Biochemist: A glutamine stands out on one helix of this site, just past a run of acidic residues. The target is a pentatricopeptide repeat-containing protein from Ceratopteris richardii, and the binder is a nanobody, numbered sequentially along its chain.

The target sequence is: MVDAGQVEKAFSVFEDGKKIYKDLMMSIMIDGLGRARKFEEAMNLLKEMKNRGIQPDVVVFNSLIARLCKGGEGEEALDLYQNMASYGCKPNRITRDILNTS

The starting nanobody is: QVQLVESGGGVVQAGGSLRLSCAASGSLFGISNVAWYRQAPGNVRRLVAAISAGDGATNYEDSVRGRFTISRDNAENTVSLQMNSLKPEDTAIYYCNVRQRTSSSWRVKSSWGQGTQVTVSS

This is the structural model for those sequences.
């Protein structure tokens, strides 16, 4: 017979996994919206992540910045780069390389 | 309508220093993201340095990091670029850029100065 305390512990681990999955799913959606050049929708979802206390990964920002640069929106890419700190995200060398080669 | 005036350009020997300034008509720098770009002949305009309106965070192109310093002067309503240890590769027209938010969640409106020439001779 499975102990009741072991069942509660297993459920808590499962719920933590669901939270991590939701964060990944939002990041995948933002990347997909950026590839589709739906930048208003991508930016709104990014803002929703912040409003929910979800800290986006630097990979999410690098993807969007690269898409903005490639699409001729270099000024919007720079603005997003400068605002990364407001999302709790620190730019890395890849971020700076994208801006310097665009 | 915002007008931007760059100043401080000129001719300098390699290893020398220059200080560029950007002043706006009106008090936009306290609430705006500001960047310096440069354009060498035959090349696209490239980011050099940026300073954020909010926390004042600075960002630099790798080739100028440690040599150039962007700063904001709230009292003078200007943004400056101190350029030290200048190299011939730094020769370019330098442009001040101010970005303002629009009604869109992601679009910005840029204002550009006319540019100031920096020439670094050996």
């Amino acid at each position: 017979m499975v102990d009741a305390g072991q069942v509660e512990k297993a459920f808590s681990v499962f719920e933590d996994g669901k939270k991590i999955y939701k964060d990944l799913m939002m990041s995948i959606m933002i990347d997909g919206l950026g590839r589709a050049r739906k930048f208003e929708e991508a930016m709104n979802l990014l803002k929703e992540m912040k409003n929910r206390g979800i800290q986006p990964d630097v990979v999410v920002f690098n993807s969007l910045i690269a898409r903005l640069c490639k699409g001729g929106e270099g000024e919007e890419a720079l603005d997003l780069y400068q605002n990364m700190a407001s999302y709790g995200c620190k730019p890395n060398r890849i971020t700076r390389d994208i801006l310097n080669t665009s | 309508q915002v007008q931007l005036v760059e100043s401080g350009g000129g001719v300098v020997q390699a290893g020398g220093s220059l200080r560029l300034s950007c002043a706006a008509s009106g008090s936009l720098f306290g609430i705006s993201n500001v960047a310096w770009y440069r354009q060498a002949p035959g090349n696209v305009r490239r980011l050099v340095a940026a300073i954020s309106a909010g926390d004042g965070a600075t960002n630099y192109e790798d080739s100028v990091r440690g040599r150039f310093t962007i700063s904001r002067d709230n009292a003078e309503n200007t943004v400056s670029l101190q350029m030290n240890s200048l190299k011939p590769e730094d020769t370019a027209i330098y442009y001040c850029n101010v970005r303002q938010r629009t009604s869109s969640s992601w679009r910005v409106k840029s204002s550009w100065g006319q540019g100031t020439q920096v020439t670094v001779s050996s």

How should I take statements about binding?

Structural biologist: Every structure and every change in binding we discuss is computed, not measured.

Biochemist: The first mutant carries A35L, in the nanobody's CDR1. What happens?

Structural biologist: It is predicted to weaken binding. Ala35 only grazes the target's Leu78, and with leucine there the nanobody has no reliable placement. The larger side chain may lack room. The starting design remains the current lead.

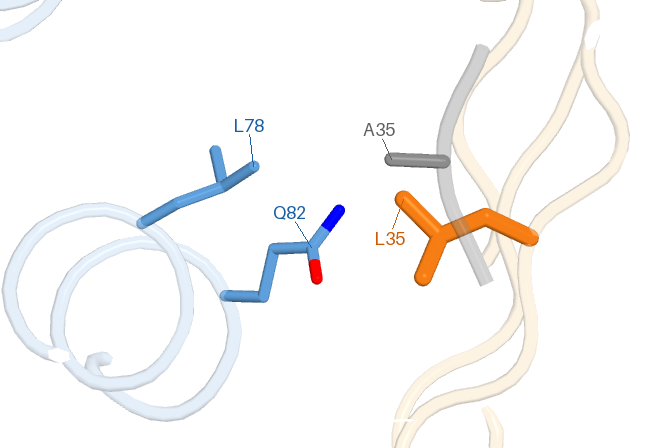
A35L near target Leu78 and Gln82, with the old side chain gray, the new one orange and target residues blue. Only one of the repeated predictions is pictured each time, with dashes for its possible hydrogen bonds; the discussion ignores those that don't recur across predictions.

Biochemist: What about R99Q with S105D, both in CDR3?

Structural biologist: That pair is predicted to weaken binding greatly. Arg99 forms a salt bridge with target Asp79, hydrogen bonds to Gln82 and lies against Glu75 and Leu78, while Ser105 bonds to target Asn44. The mutant cannot be positioned with confidence. Removing a positive charge and adding a negative one plausibly suits this acidic surface poorly, but neither replacement can be blamed alone.

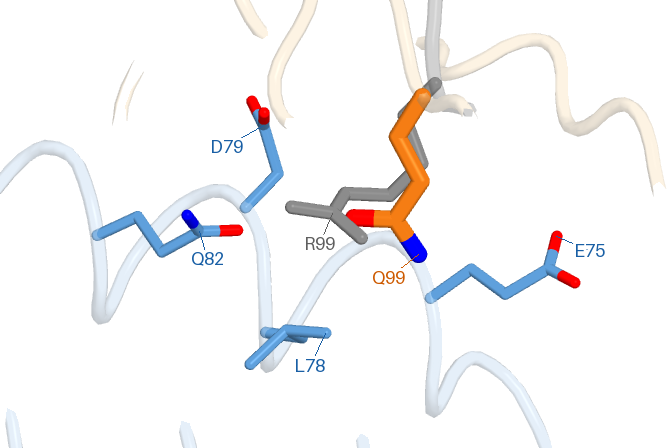
R99Q, laid onto the earlier design's pose, with target Glu75, Leu78, Asp79 and Gln82.

Biochemist: And V108T, further along CDR3?

Structural biologist: Binding is predicted to weaken. Val108 rests against target Glu75, Glu76 and Asp79. Threonine has nearly the same shape but trades a methyl for a hydroxyl, which may be costly to bury. No dependable arrangement emerges to check that idea.

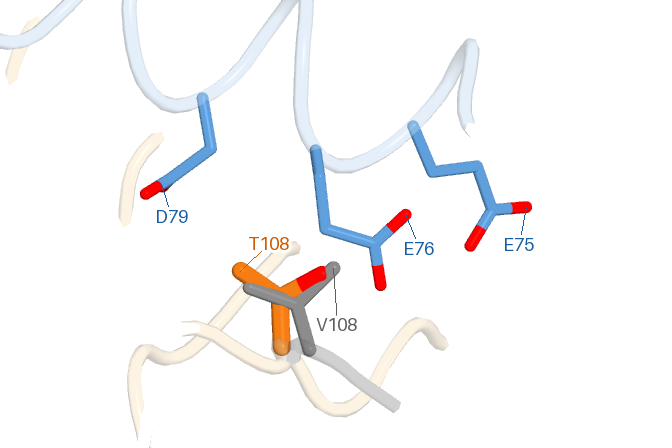
V108T beside target Glu75, Glu76 and Asp79.

Biochemist: What does N33S do in CDR1?

Structural biologist: It is predicted to strengthen binding greatly. Asn33 hydrogen bonds to target Asp79 and leans on Gln82, whereas Ser33 bonds to Gln82 directly. The binder's Ser32 gains hydrogen bonds to Asp79 and Asn83, and its framework Tyr37 leaves Leu78 to bond with Gln82, although its Ile51 backbone releases that glutamine. The shorter side chain seems to let a better polar network form. This mutant becomes the current lead.

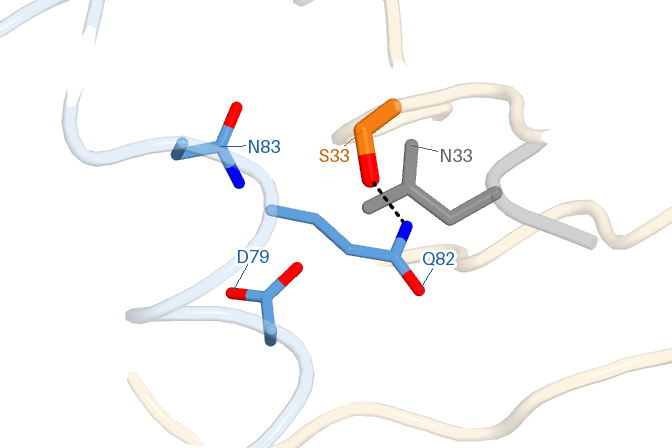
N33S with target Asp79, Gln82 and Asn83.

Biochemist: With Ser33 in place, how does the neighbouring S32Y fare?

Structural biologist: The prediction is much weaker binding. Ser32 bonds to both Asp79 and Asn83 of the target; tyrosine bonds to Asp79 and lies against it, but loses Asn83. Salt bridges from binder Asp55 to target Lys50 and binder Asp62 to target Arg96 also vanish, suggesting that the ring disturbs the wider fit.

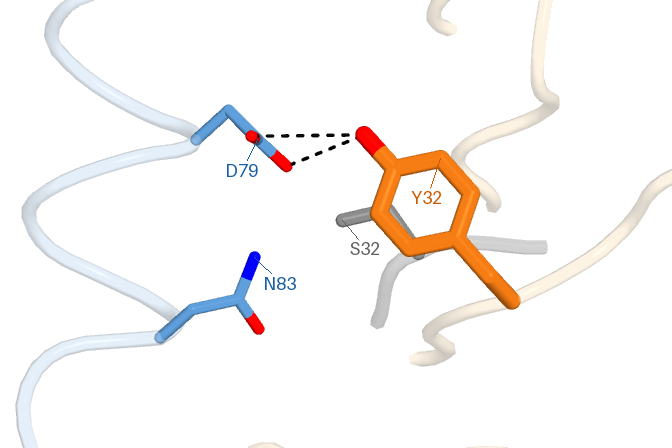
S32Y next to target Asp79 and Asn83.

Biochemist: What if CDR3 takes S104I and W106H?

Structural biologist: Together they are predicted to weaken binding sharply. Trp106 spreads across target Phe39, Glu40, Met43, Leu68, Glu73 and Glu76, while histidine merely brushes Glu76. Ser104 hardly reaches target Glu40, and isoleucine finds no steady partner. New salt bridges from binder Arg101 to Glu76 and Asp79 do not compensate. Losing the broad indole is the likelier cause, though it is not isolated here.

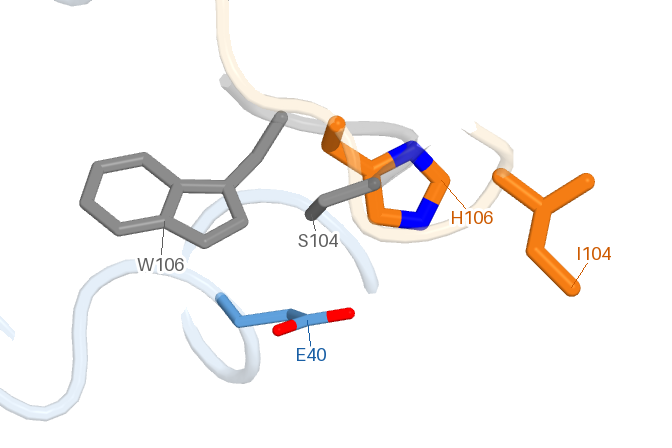
W106H and S104I near target Glu40, with the old binder laid onto the new pose.

Biochemist: How about S33D in CDR1 with N97G in CDR3?

Structural biologist: Binding is expected to weaken greatly. In the current lead, Ser33 bonds to target Gln82 and Asn97 just reaches it; the mutant has no trustworthy placement. Aspartate might be repelled by target Asp79, and glycine might loosen the base of CDR3.

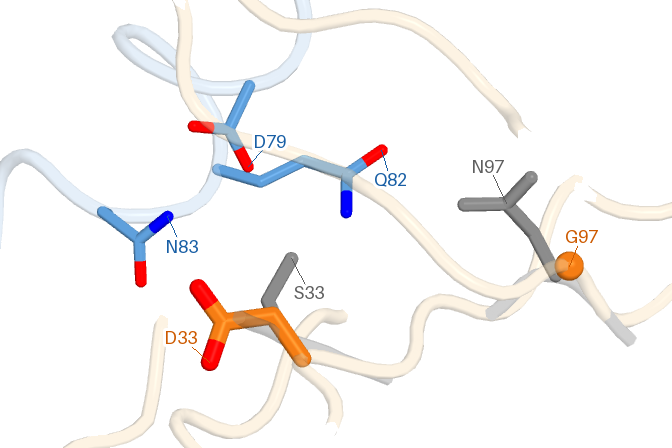
S33D and N97G, laid onto the earlier design's pose, with target Asp79, Gln82 and Asn83.

Biochemist: And R99M with V108H, both in CDR3?

Structural biologist: This pair is predicted to strengthen binding. Arg99 by now has a salt bridge to target Glu75 and a hydrogen bond to Gln82. Methionine gives these up but stays against Leu78 and Asp79. His108 keeps valine's backbone hydrogen bond to target Glu76 and adds one from its side chain, and the binder's Ser110 backbone gains a bond to Glu75. These gains apparently outweigh the losses, which include binder Asp62's bridge to Arg96. The credit cannot be divided, and both replacements enter the current lead alongside Ser33.

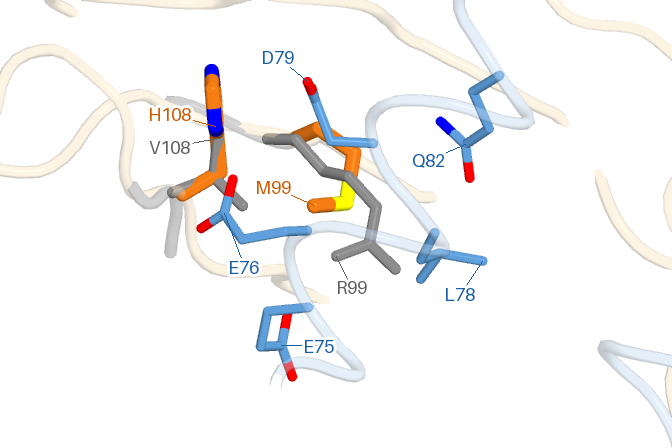
R99M and V108H among target Glu75, Glu76, Leu78, Asp79 and Gln82.

Biochemist: On that background, what comes of S33G?

Structural biologist: It is predicted to weaken binding severely. Glycine lacks the hydroxyl that bonds to target Gln82, and no convincing complex results. Smallness alone appears insufficient, and extra flexibility in CDR1 may add to the cost.

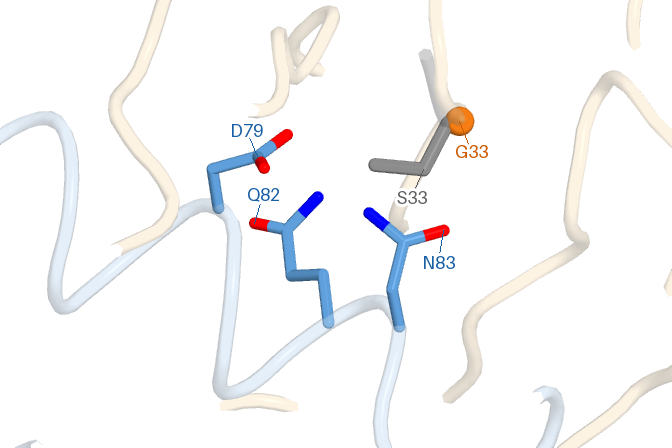
S33G, laid onto the earlier design's pose, with target Asp79, Gln82 and Asn83.

Biochemist: What about S52A in CDR2 with W106L in CDR3?

Structural biologist: Much weaker binding is predicted. Ala52 loses serine's hydrogen bond to target Asn83, only skimming that residue and Ser86. Where Trp106 covers target Phe39, Glu40, Glu73 and Glu76, leucine retains just Glu40. Either loss could matter, but leucine evidently does not reproduce the reach of the flat ring.

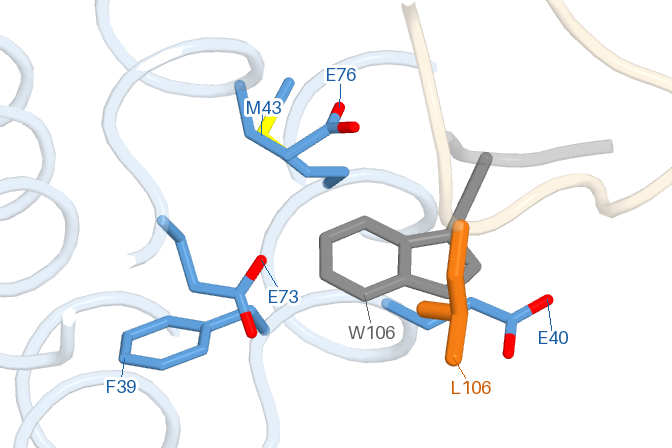
W106L with target Phe39, Glu40, Met43, Glu73 and Glu76.

Biochemist: And A57S, in CDR2?

Structural biologist: Predicted binding is essentially unchanged. Either side chain sits against target Ala85 and Ser86. The new hydroxyl gains no hydrogen bond to the target, and binder Asp55 loses its bond to Ser86. The current lead keeps alanine.

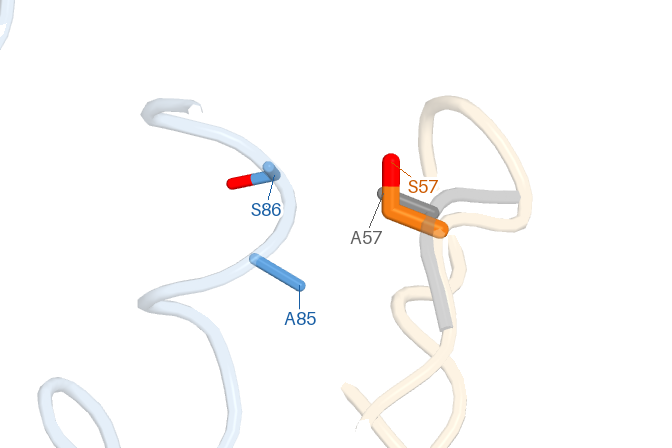
A57S beside target Ala85 and Ser86.

Biochemist: What does A57V do when combined with N97W in CDR3?

Structural biologist: That mutant is predicted to weaken binding greatly. Val57 trades alanine's contacts with target Ala85 and Ser86 for a backbone bond to Gln82. Asn97 now hydrogen bonds to Gln82 in the current lead, whereas tryptophan engages target Glu75 and Leu78. The nanobody shifts, and its Ser33 and Tyr37 lose their bonds to Gln82. I infer that the added bulk displaces the central network.

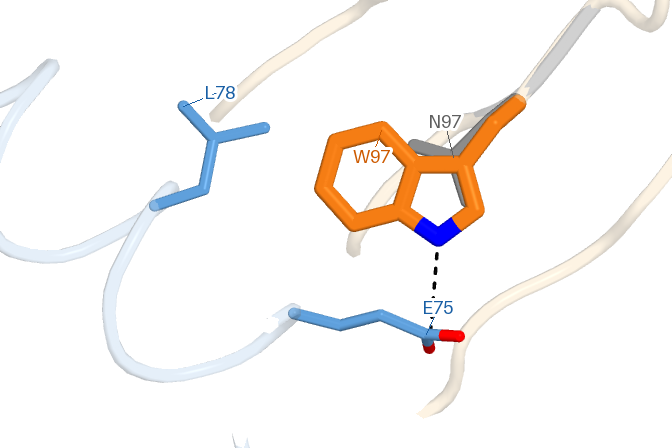
N97W near target Glu75 and Leu78, with the old binder laid onto the new pose.

Biochemist: How does M99H fare in CDR3?

Structural biologist: It is predicted to weaken binding by a wide margin. Histidine touches target Leu78 and Asp79 as methionine does and adds Glu75, while binder Asp62 switches from target Lys90 to Arg96. These contacts do not explain so large a drop.

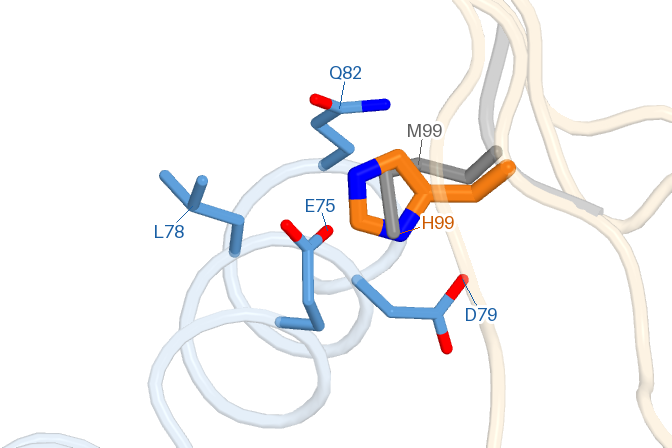
M99H with target Glu75, Leu78, Asp79 and Gln82.

Biochemist: And S33K, back in CDR1?

Structural biologist: Binding is predicted to become far weaker. Serine's bond to target Gln82 gives way to a complex too uncertain to interpret. Lysine might seem suited to the nearby target Asp79, but it is probably too long for this spot.

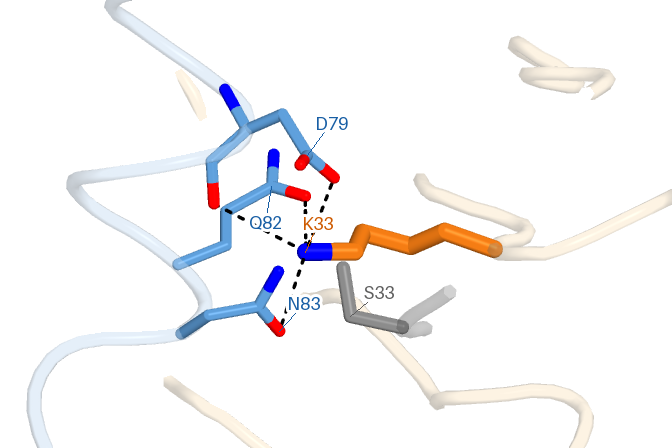
S33K near target Asp79, Gln82 and Asn83.

Biochemist: What follows from S52D in CDR2 with S105R in CDR3?

Structural biologist: They are predicted to weaken binding greatly. Ser52 bonds to target Asn83, while Ser105 scarcely meets target Glu40. The mutant has no reliable placement, so I can only suspect that a charge fits badly beside Asn83; the arginine could contribute too.

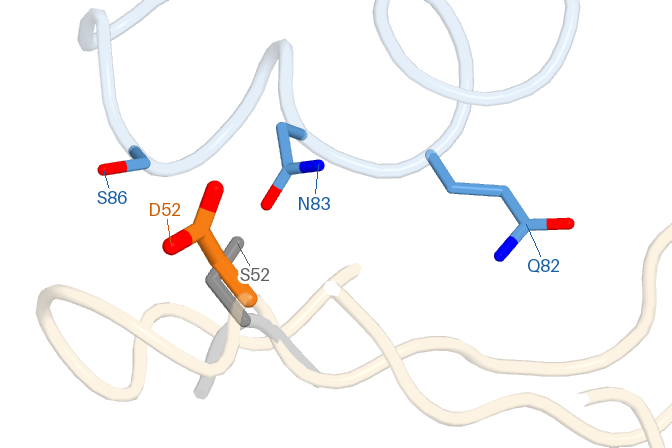
S52D, laid onto the earlier design's pose, with target Gln82, Asn83 and Ser86.

Biochemist: What about R107G, in CDR3?

Structural biologist: A large weakening of binding is predicted. Arg107 forms a salt bridge with target Glu73, whereas glycine only grazes Glu76. The binder's neighbouring His108 also loses its side-chain bond and packing with Glu76. Arginine probably both complements the acidic patch and helps hold the loop's shape.

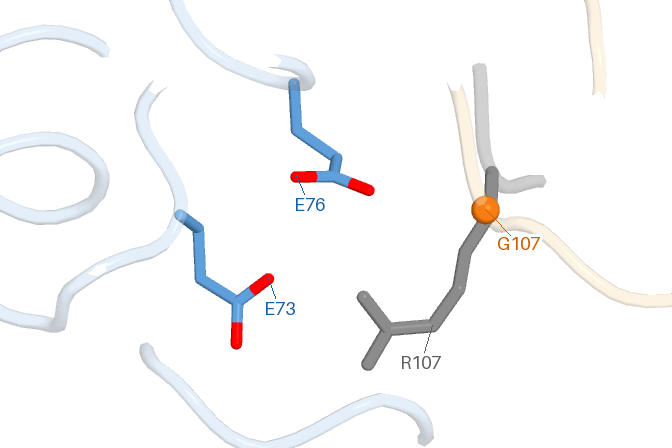
R107G with target Glu73 and Glu76.

Biochemist: And S33T in CDR1 with S105T in CDR3?

Structural biologist: The pair is predicted to weaken binding. Thr33 preserves the hydrogen bond to target Gln82 and also presses against Gln82 and Asn83. Thr105, like serine, remains marginal, brushing target Glu40 and now Lys47. The extra methyl at binder position 33 may crowd the network, but the contacts show no clear loss and the replacements are not separated.

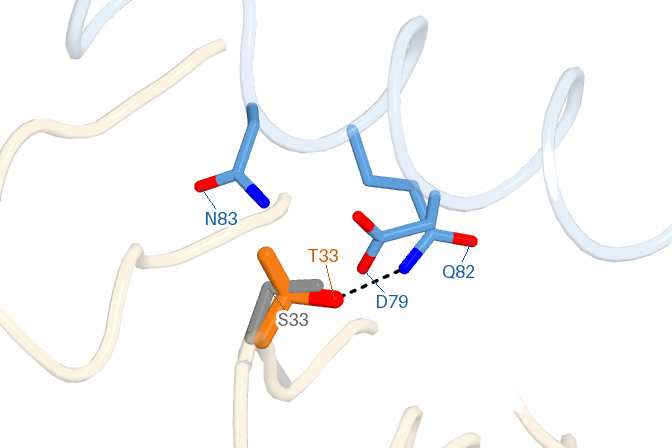
S33T beside target Asp79, Gln82 and Asn83.

Biochemist: Which design comes out best overall?

Structural biologist: The one carrying N33S, R99M and V108H. It has a confidently modelled interface and is predicted to bind far more strongly than the starting nanobody.

Its sequence is: QVQLVESGGGVVQAGGSLRLSCAASGSLFGISSVAWYRQAPGNVRRLVAAISAGDGATNYEDSVRGRFTISRDNAENTVSLQMNSLKPEDTAIYYCNVMQRTSSSWRHKSSWGQGTQVTVSS

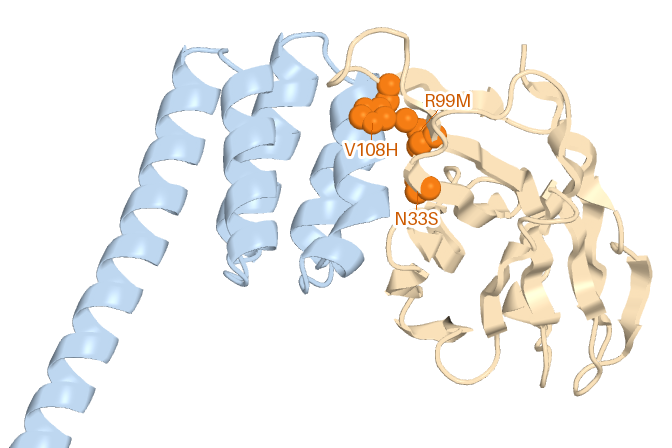
The whole final complex, with the target pale blue, the binder pale orange and the side chains changed by N33S, R99M and V108H as orange spheres.

Biochemist: So what does this target want from a binder?

Structural biologist: The predictions favor compact, neutral hydrogen-bonding side chains around the target's Asp79, Gln82 and Asn83. The binder's Ser33 and Asn97, joined by framework Tyr37, bond to Gln82, while its Ser32 spans Asp79 and Asn83 and its Ser52 meets Asn83. Serine at position 33 has the clearest support, outperforming asparagine, glycine and lysine in direct comparisons.

In CDR3, they favor Met99 lying against target Leu78 and Asp79, together with His108 bonding to target Glu76, and a positive Arg107 facing target Glu73. The broad ring of Trp106 over target Phe39 and the nearby glutamates also looks important, though that evidence, like that for binder positions 52 and 97, comes only from paired replacements. Binder position 57 accepts alanine or serine.

On the binder, the predictions argue against added bulk at 32, 33 or 35, glycine at 33 or 107, histidine at 99 and threonine at 108. More tentatively, they discourage shrinking Trp106 or placing new negative charges beside the target's central helix.